# Redesigning a minibinder against a hydrogenase maturation protease

A leucine stood out in the site on this hydrogenase maturation protease from a Limisphaerales bacterium: two helices of a 63-residue minibinder converged on it, and its backbone offered a hydrogen bond. All structures and binding effects here were computed, and only experiments could confirm them.

Target sequence: MRCLVIGYGNPSRRDDGVGWFVIERLRDLRVWGIECVTAHQLEIEFADAVQGYDWVIFVDAAVDTQPGQVTVRELAPNVGLHAVSHFLTPEDVLGMCLAMHGKAPKGILISIGGADFDFGEGLTEVTQQAGEKVALALRNWLQHGKGRKSLIG

Starting binder: MLKGLTDEEKIAAIYALAKRLVAEFIDDPDEMEKEKREVIKELSPEERDLFILLVRFLKRKRQ

A model of the two together, with the target as the first chain:
Amino acid sequence: MRCLVIGYGNPSRRDDGVGWFVIERLRDLRVWGIECVTAHQLEIEFADAVQGYDWVIFVDAAVDTQPGQVTVRELAPNVGLHAVSHFLTPEDVLGMCLAMHGKAPKGILISIGGADFDFGEGLTEVTQQAGEKVALALRNWLQHGKGRKSLIG
Amino acid sequence: MLKGLTDEEKIAAIYALAKRLVAEFIDDPDEMEKEKREVIKELSPEERDLFILLVRFLKRKRQ
């Protein structure tokens, strides 16, 4: 089983960098059997790159939920011609992959509520704590096939 | 012929067109642009945007 974890967002906007934090924590925890990448935004190159994986996990920040709240959502590929006019969503990446290559990995979006999105580096404490819990839950899921529900709770 | 296709089928067809264009003309940029314009004439505005994006992507991938 091949798994790719993509943490994306802008680490120069405080809690918008939480996906990057999760990636750094996964690397520090030395989670085996996965590849981890960071990005500022999702681009068409990802639709090609995800082709080689069974699972792709996207991690970002959410502005519209309570700080520290974690939501976990299974993704359906979404294919539309309008996707190319804006930044890609995780569904767009999977949908483009499916259309371009005839298959797509299974996808999950983990969104972490942020408290502060002003210009600046570093996470608020509540967001950092949530990112740490997400990294640990991902490690457990990836190594043991458990923990998907714990990402919610 | 893209009429009657779903968006997924259109994306696949446009990707095939972009792959062919780039593979055939990568060493002749002037001819690539000429042929690109001919393909664009047959596409709707949204299809053109996708085609242009994919041609750029495939050119970058070869570099």
């Amino acid at each position: 089983m091949r798994c790719l974890v993509i943490g994306y967002g802008n680490p120069s906007r405080r809690d918008d960098g939480v996906g990057w934090f999760v990636i750094e924590r996964l690397r520090d925890l030395r989670v085996w059997g996965i590849e981890c990448v960071t990005a500022h935004q999702l681009e068409i190159e990802f639709a090609d790159a995800v082709q080689g994986y069974d699972w792709v996990i996207f991690v970002d920040a959410a502005v519209d939920t309570q700080p520290g709240q974690v939501t976990v959502r299974e993704l359906a590929p979404n294919v539309g011609l309008h996707a190319v006019s804006h930044f890609l969503t995780p569904e767009d990446v999977l949908g483009m992959c499916l259309a371009m290559h005839g298959k797509a990995p299974k996808g999950i979006l983990i969104s972490i509520g942020g408290a502060d999105f002003d210009f600046g580096e570093g996470l608020t404490e509540v967001t950092q704590q949530a990112g740490e819990k997400v990294a640990l839950a991902l490690r457990n899921w990836l190594q043991h096939g458990k923990g998907r529900k714990s990402l919610i709770g | 012929m893209l009429k009657g296709l779903t968006d997924e089928e259109k994306i696949a067809a446009i990707y095939a067109l972009a792959k062919r264009l780039v593979a055939e003309f990568i060493d002749d940029p002037d001819e690539m642009e000429k042929e690109k314009r001919e393909v664009i004439k047959e596409l709707s505005p949204e299809e053109r945007d996708l085609f242009i994006l994919l041609v750029r992507f495939l050119k970058r991938k070869r570099q």

That leucine was target L81. From binder helix 1, D7 bonded to its backbone and K10 lay against it, while I11 met target V79, M96 and A99, and Y15 met target M100 and H101. From helix 3, E46 reached target L81 and H82, and L50, L53, L54 and F57 together covered target V84 and I44. Binder R60 and K61 formed salt bridges with target E45 and D48, respectively.

Each design was made from, and compared with, the best so far, called the reference.

## 1. L50A and F57L

With L50A and F57L, predicted affinity decreased. Both shrank hydrophobic side chains on helix 3. A50 only grazed target V84 and L81, and L57 kept target E45 but lost the ring's contacts with I44 and D48. Binder L54 gained target M100, apparently too little to compensate, though neither mutation could be blamed individually.

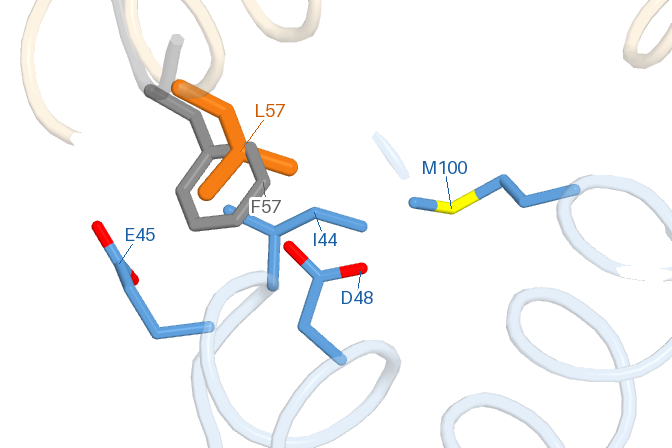
Binder F57L, with the old side chain in gray, the new one in orange, and target I44, E45, D48 and M100 in blue. Here and below, any dashes link polar atoms that lie close in one sampled model; the text follows the consensus of the predictions, so the two can differ.

## 2. E47K

The charge reversal E47K was expected to hurt. The helix 3 glutamate had only brushed target L81, and the lysine found no lasting partner. Over on helix 1, binder D7 lost its hydrogen bond to L81 and K10 lost contact with it, suggesting an indirect cost around that leucine.

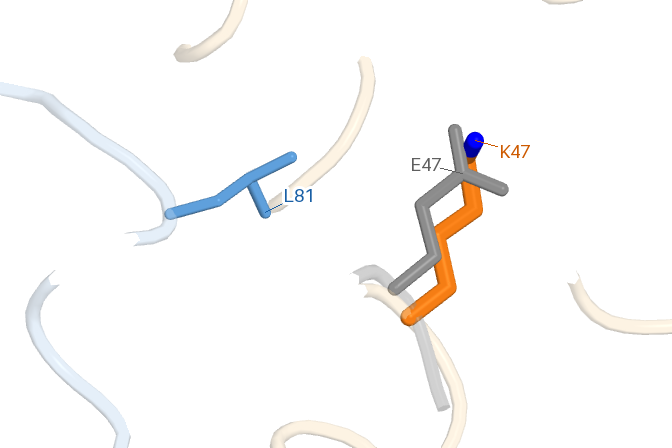
Binder E47K beside target L81.

## 3. L53F

L53F made the design less likely to bind, by the model. The ring met target I44 and V84 just as the leucine had, but binder L54 came off I44 and the D7 hydrogen bond disappeared. Extra bulk on helix 3 may have disturbed how the binder sat.

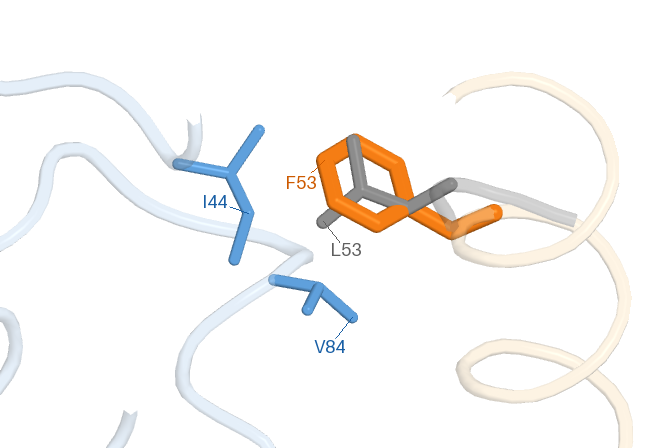
Binder L53F with target I44 and V84.

## 4. A12V

Predicted affinity fell with A12V. Alanine and valine both made only glancing contact from helix 1 to target A99, and binder I11 gained target G80. These contacts did not explain the decline.

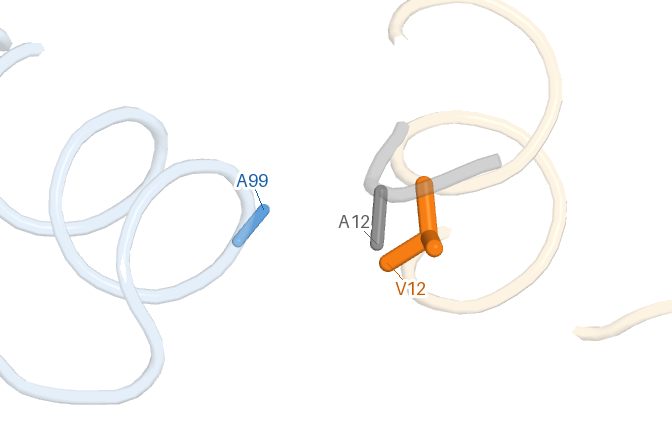
Binder A12V next to target A99.

## 5. D7Y, E46K, L54F and F57R

Together, D7Y, E46K, L54F and F57R were expected to hurt badly. The binder could not be placed reliably, leaving its new contacts unknown. In the reference, D7 and E46 had flanked target L81, while L54 and F57 had covered target I44. Altering both ends of the interface at once probably removed too much support.

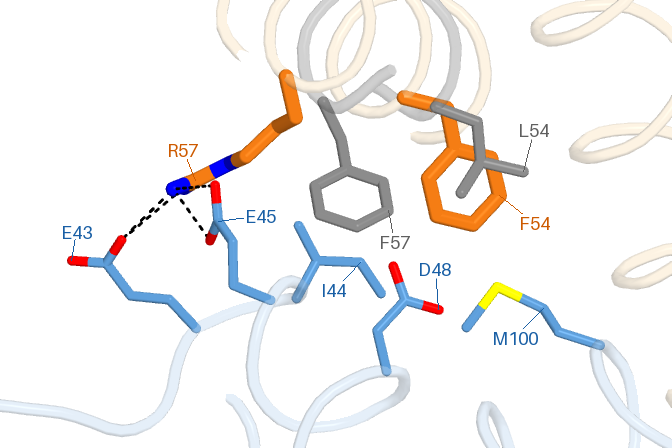
Binder F57R and L54F with target E43, I44, E45, D48 and M100.

## 6. E8Q, K10N, I11Y and A12V

The helix 1 mutations E8Q, K10N, I11Y and A12V sharply decreased predicted affinity, and no trustworthy arrangement of the complex emerged. Binder I11 had nestled among target V79, M96 and A99, where a larger, more polar tyrosine might fit poorly. However, E8 and K10 had also touched the target, and A12V had been unfavorable alone.

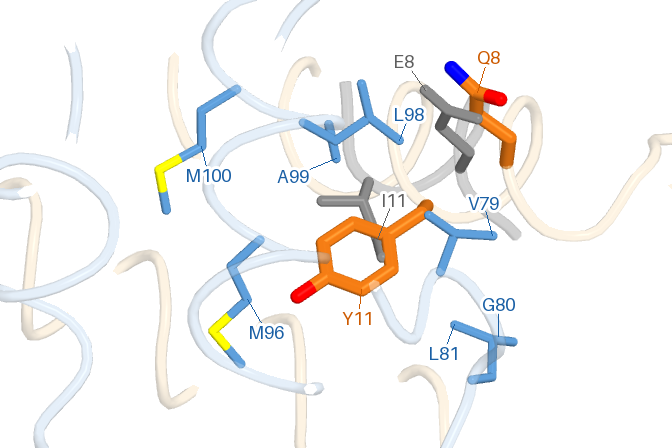
Binder I11Y and E8Q with target V79, G80, L81, M96, L98, A99 and M100.

## 7. D49E and F57L

D49E with F57L left predicted affinity about the same, and the reference stayed. The longer E49 skimmed target S85 as well as V84. L57 again gave up target I44 and D48, while binder L54 gained target M100. The ring was thus dispensable in this setting, hinting that the loss in design 1 involved L50A or the pairing.

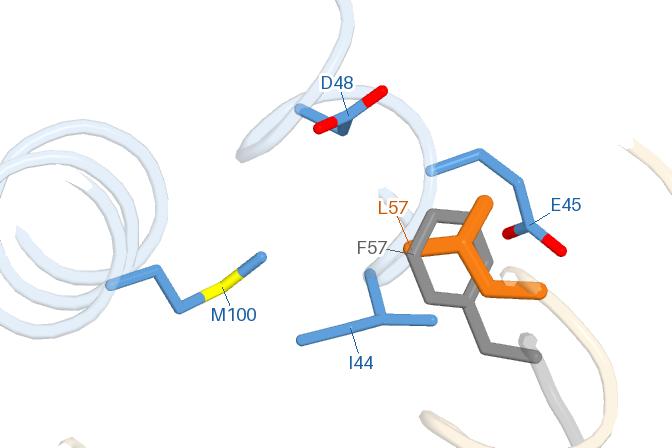
Binder F57L with target I44, E45, D48 and M100.

## 8. D49G and L54K

With D49G and L54K, the design was far less likely to bind, by the model, and its placement was uncertain. Binder L54 had rested against target I44, a poor neighbor for a charged lysine. D49 had scarcely reached target V84, but glycine tends to destabilize helices, so either mutation could have contributed.

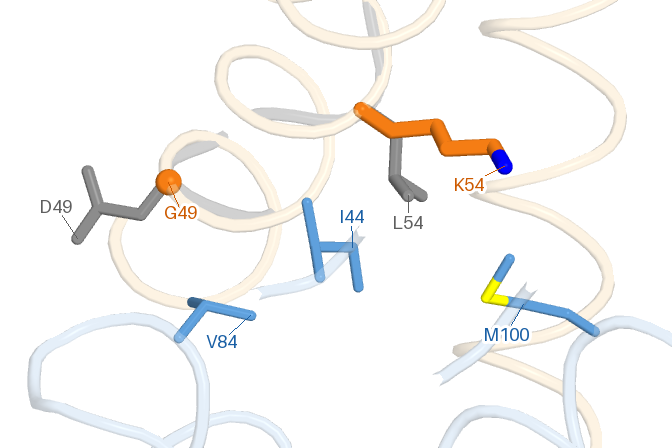
Binder L54K and D49G, laid onto the earlier design's pose, with target I44, V84 and M100.

## 9. D30E

D30E increased predicted affinity, and this design became the reference. The position lay on helix 2, where neither acid held a steady contact with the target. Elsewhere, binder I11 gained target G80 and L54 gained target M100. Glutamate generally suits helices better than aspartate and may have steadied the fold, but no direct contact accounted for the gain.

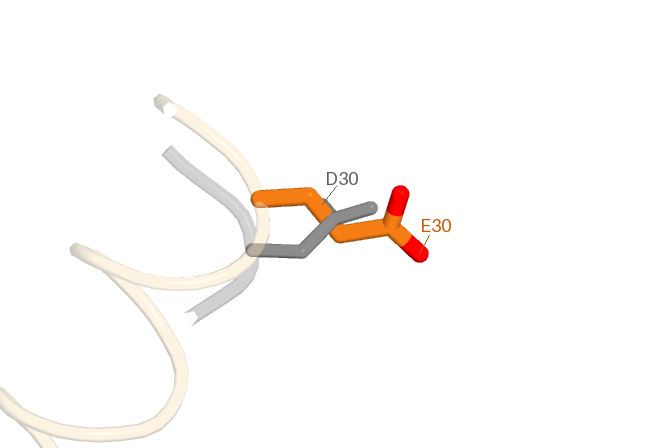
Binder D30E, with no target residue close enough to draw.

## 10. D49T, L50F, L54M and R60I

Predicted affinity dropped steeply with D49T, L50F, L54M and R60I. T49 retained target V84, and F50 spread from V84 to target L81 and M96. However, I60 could not keep the salt bridge to target E45, M54 lost target M100, and binder F57 left target I44. The added ring contacts apparently did not offset the lost charge pair and looser packing farther along helix 3.

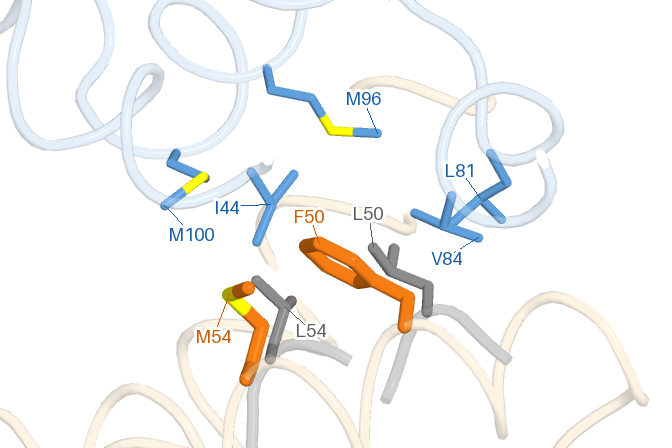
Binder L50F and L54M with target I44, L81, V84, M96 and M100.

## 11. I14E and E47R

I14E and E47R were expected to hurt greatly. Both original residues had lightly touched target L81, neither replacement held a contact, and binder L54 lost target I44 and M100. A charge in place of I14 may have disrupted packing between the binder's helices. This was also another unfavorable design with a positive residue at binder position 47.

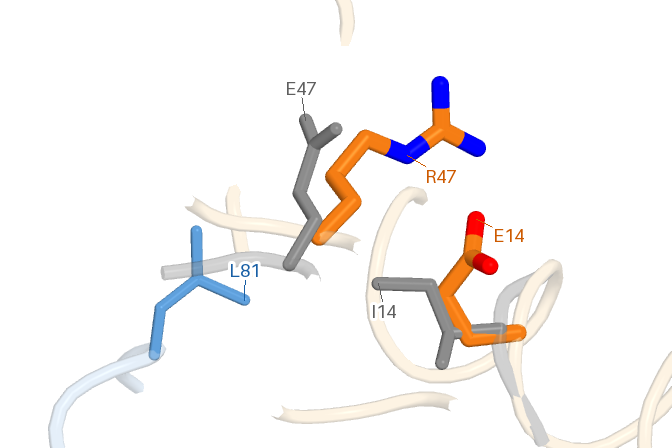
Binder E47R and I14E near target L81.

## 12. R37Q and L50A

R37Q with L50A made little difference to predicted affinity and was not carried forward. Position 37, on helix 2, had no stable target partner before or after. A50 still reached target V84, while binder I11 traded target G80 for V79 and L81, and L54 lost target M100. A large side chain at binder position 50 seemed unnecessary here.

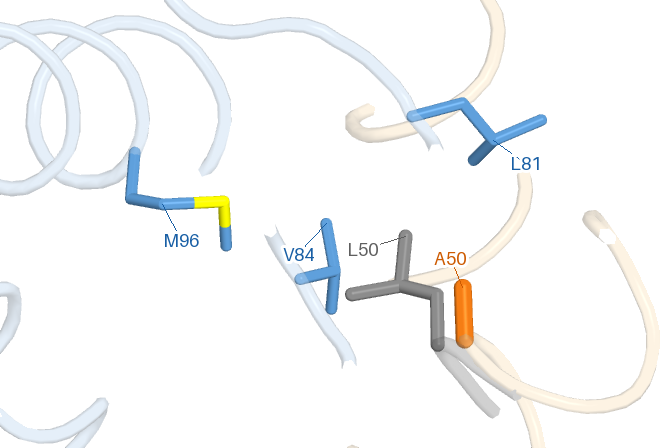
Binder L50A with target L81, V84 and M96.

## 13. D49I, L50F, L53N and K61L

The combination of D49I, L50F, L53N and K61L was much less likely to bind, by the model. F50 reached target I44, L81 and M96 in addition to V84, but I49 loosened from V84, N53 hardly met I44, and binder F57 again left I44. L61 gave up the salt bridge to target D48, although binder Y15 gained a hydrogen bond there. As in design 10, a bulky position 50 accompanied a lost salt bridge, so their effects could not be separated.

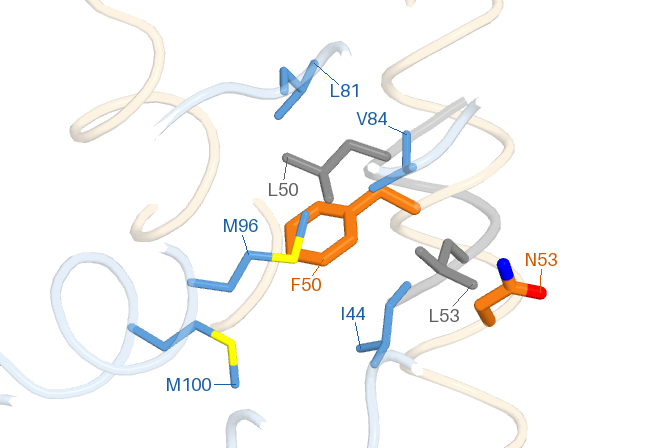
Binder L50F and L53N with target I44, L81, V84, M96 and M100.

## 14. L17M and K59V

L17M and K59V were expected to help, and both joined D30E in the reference. Neither position, on helices 1 and 3 respectively, engaged the target steadily before or after. The contacts offered no explanation, though a change within the binder's own fold was possible.

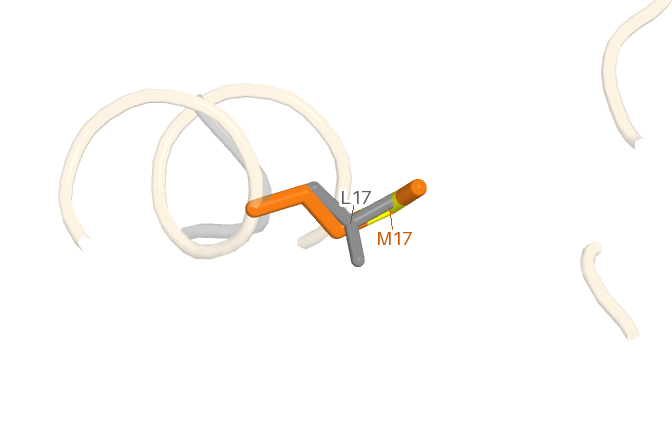
Binder L17M, with no target residue near enough to show.

## 15. S44E, L50A, L53A and R62A

Predicted affinity increased with S44E, L50A, L53A and R62A, and all were carried forward. A50 kept target V84, while A53 kept V84 and exchanged target I44 for S85. Binder D7 regained its hydrogen bond to target L81 and I11 gained target V79 and L81, although E8 lost V79 and Y15 lost target H101.

Smaller side chains may have let the binder settle more closely around target V84, consistent with the cost of L53F. Binder positions 44, in a loop, and 62, on helix 3, made no persistent target contacts, but their mutations could also have contributed.

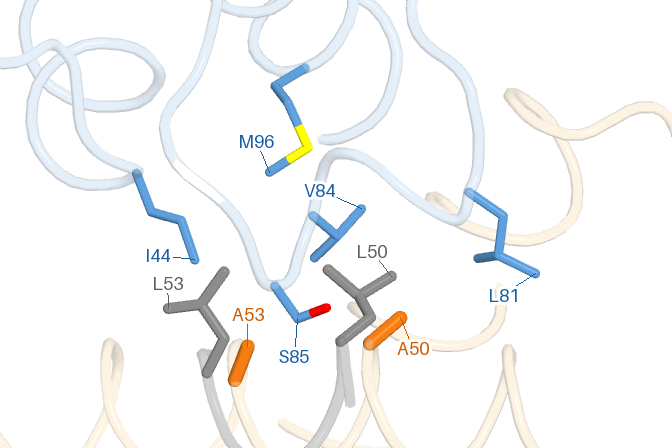
Binder L53A and L50A with target I44, L81, V84, S85 and M96.

## 16. R20E and D27G

With R20E and D27G, the design was about as likely to bind, by the model, and the reference was retained. Neither position 20 on helix 1 nor position 27 in a loop held onto the target before or after, in keeping with the neutral result.

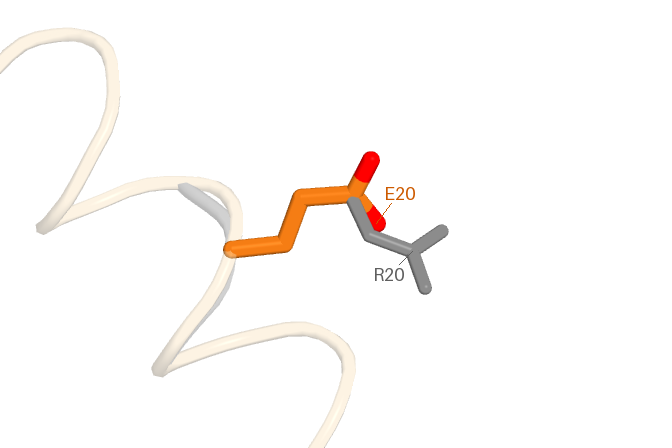
Binder R20E, with no target residue within drawing range.

## The final design

Design 15 was the best overall, carrying L17M, D30E, S44E, L50A, L53A, K59V and R62A. It was far more likely to bind than the start, by the model, and its interface was predicted with confidence.

Final binder: MLKGLTDEEKIAAIYAMAKRLVAEFIDDPEEMEKEKREVIKELEPEERDAFIALVRFLVRKAQ

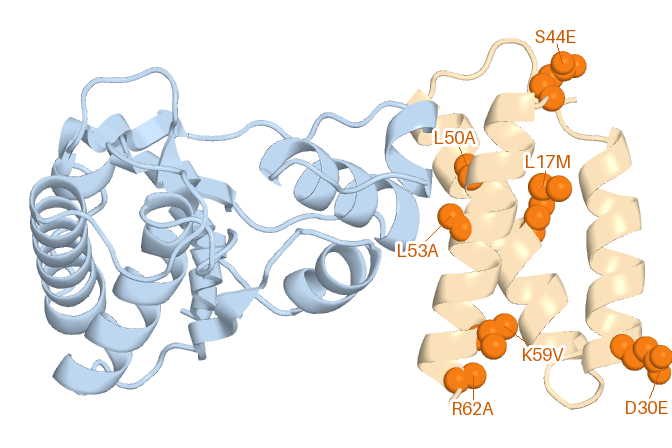
The final complex, with the target in pale blue, the binder in pale orange, and side chains that differ from the start as orange spheres.

## What this target wants from a binder

The predictions favored a hydrophobic center with polar anchors at both ends. At one end, binder D7 bonded to the backbone of target L81, and E46 bonded to target H82. At the other, positive R60 and K61 paired with target E45 and D48. Every design replacing one of these anchors fared far worse, though always alongside other mutations.

In the center, the favored arrangement placed aliphatic binder I11 among target V79, L81, V84, M96 and A99, with aromatic Y15 against target M100. Small residues at binder positions 50 and 53 joined nonpolar L54 around target V84. Binder F57 spanned target I44, E45 and D48, although leucine was tolerated there in one pairing.

The predictions argued against phenylalanine at binder position 53, valine at 12 and lysine at 47. Less directly, they disfavored aromatic bulk at 11 or 50 and charge at 14 or 54. They also rewarded some mutations away from the interface, such as D30E, for reasons the contacts left open.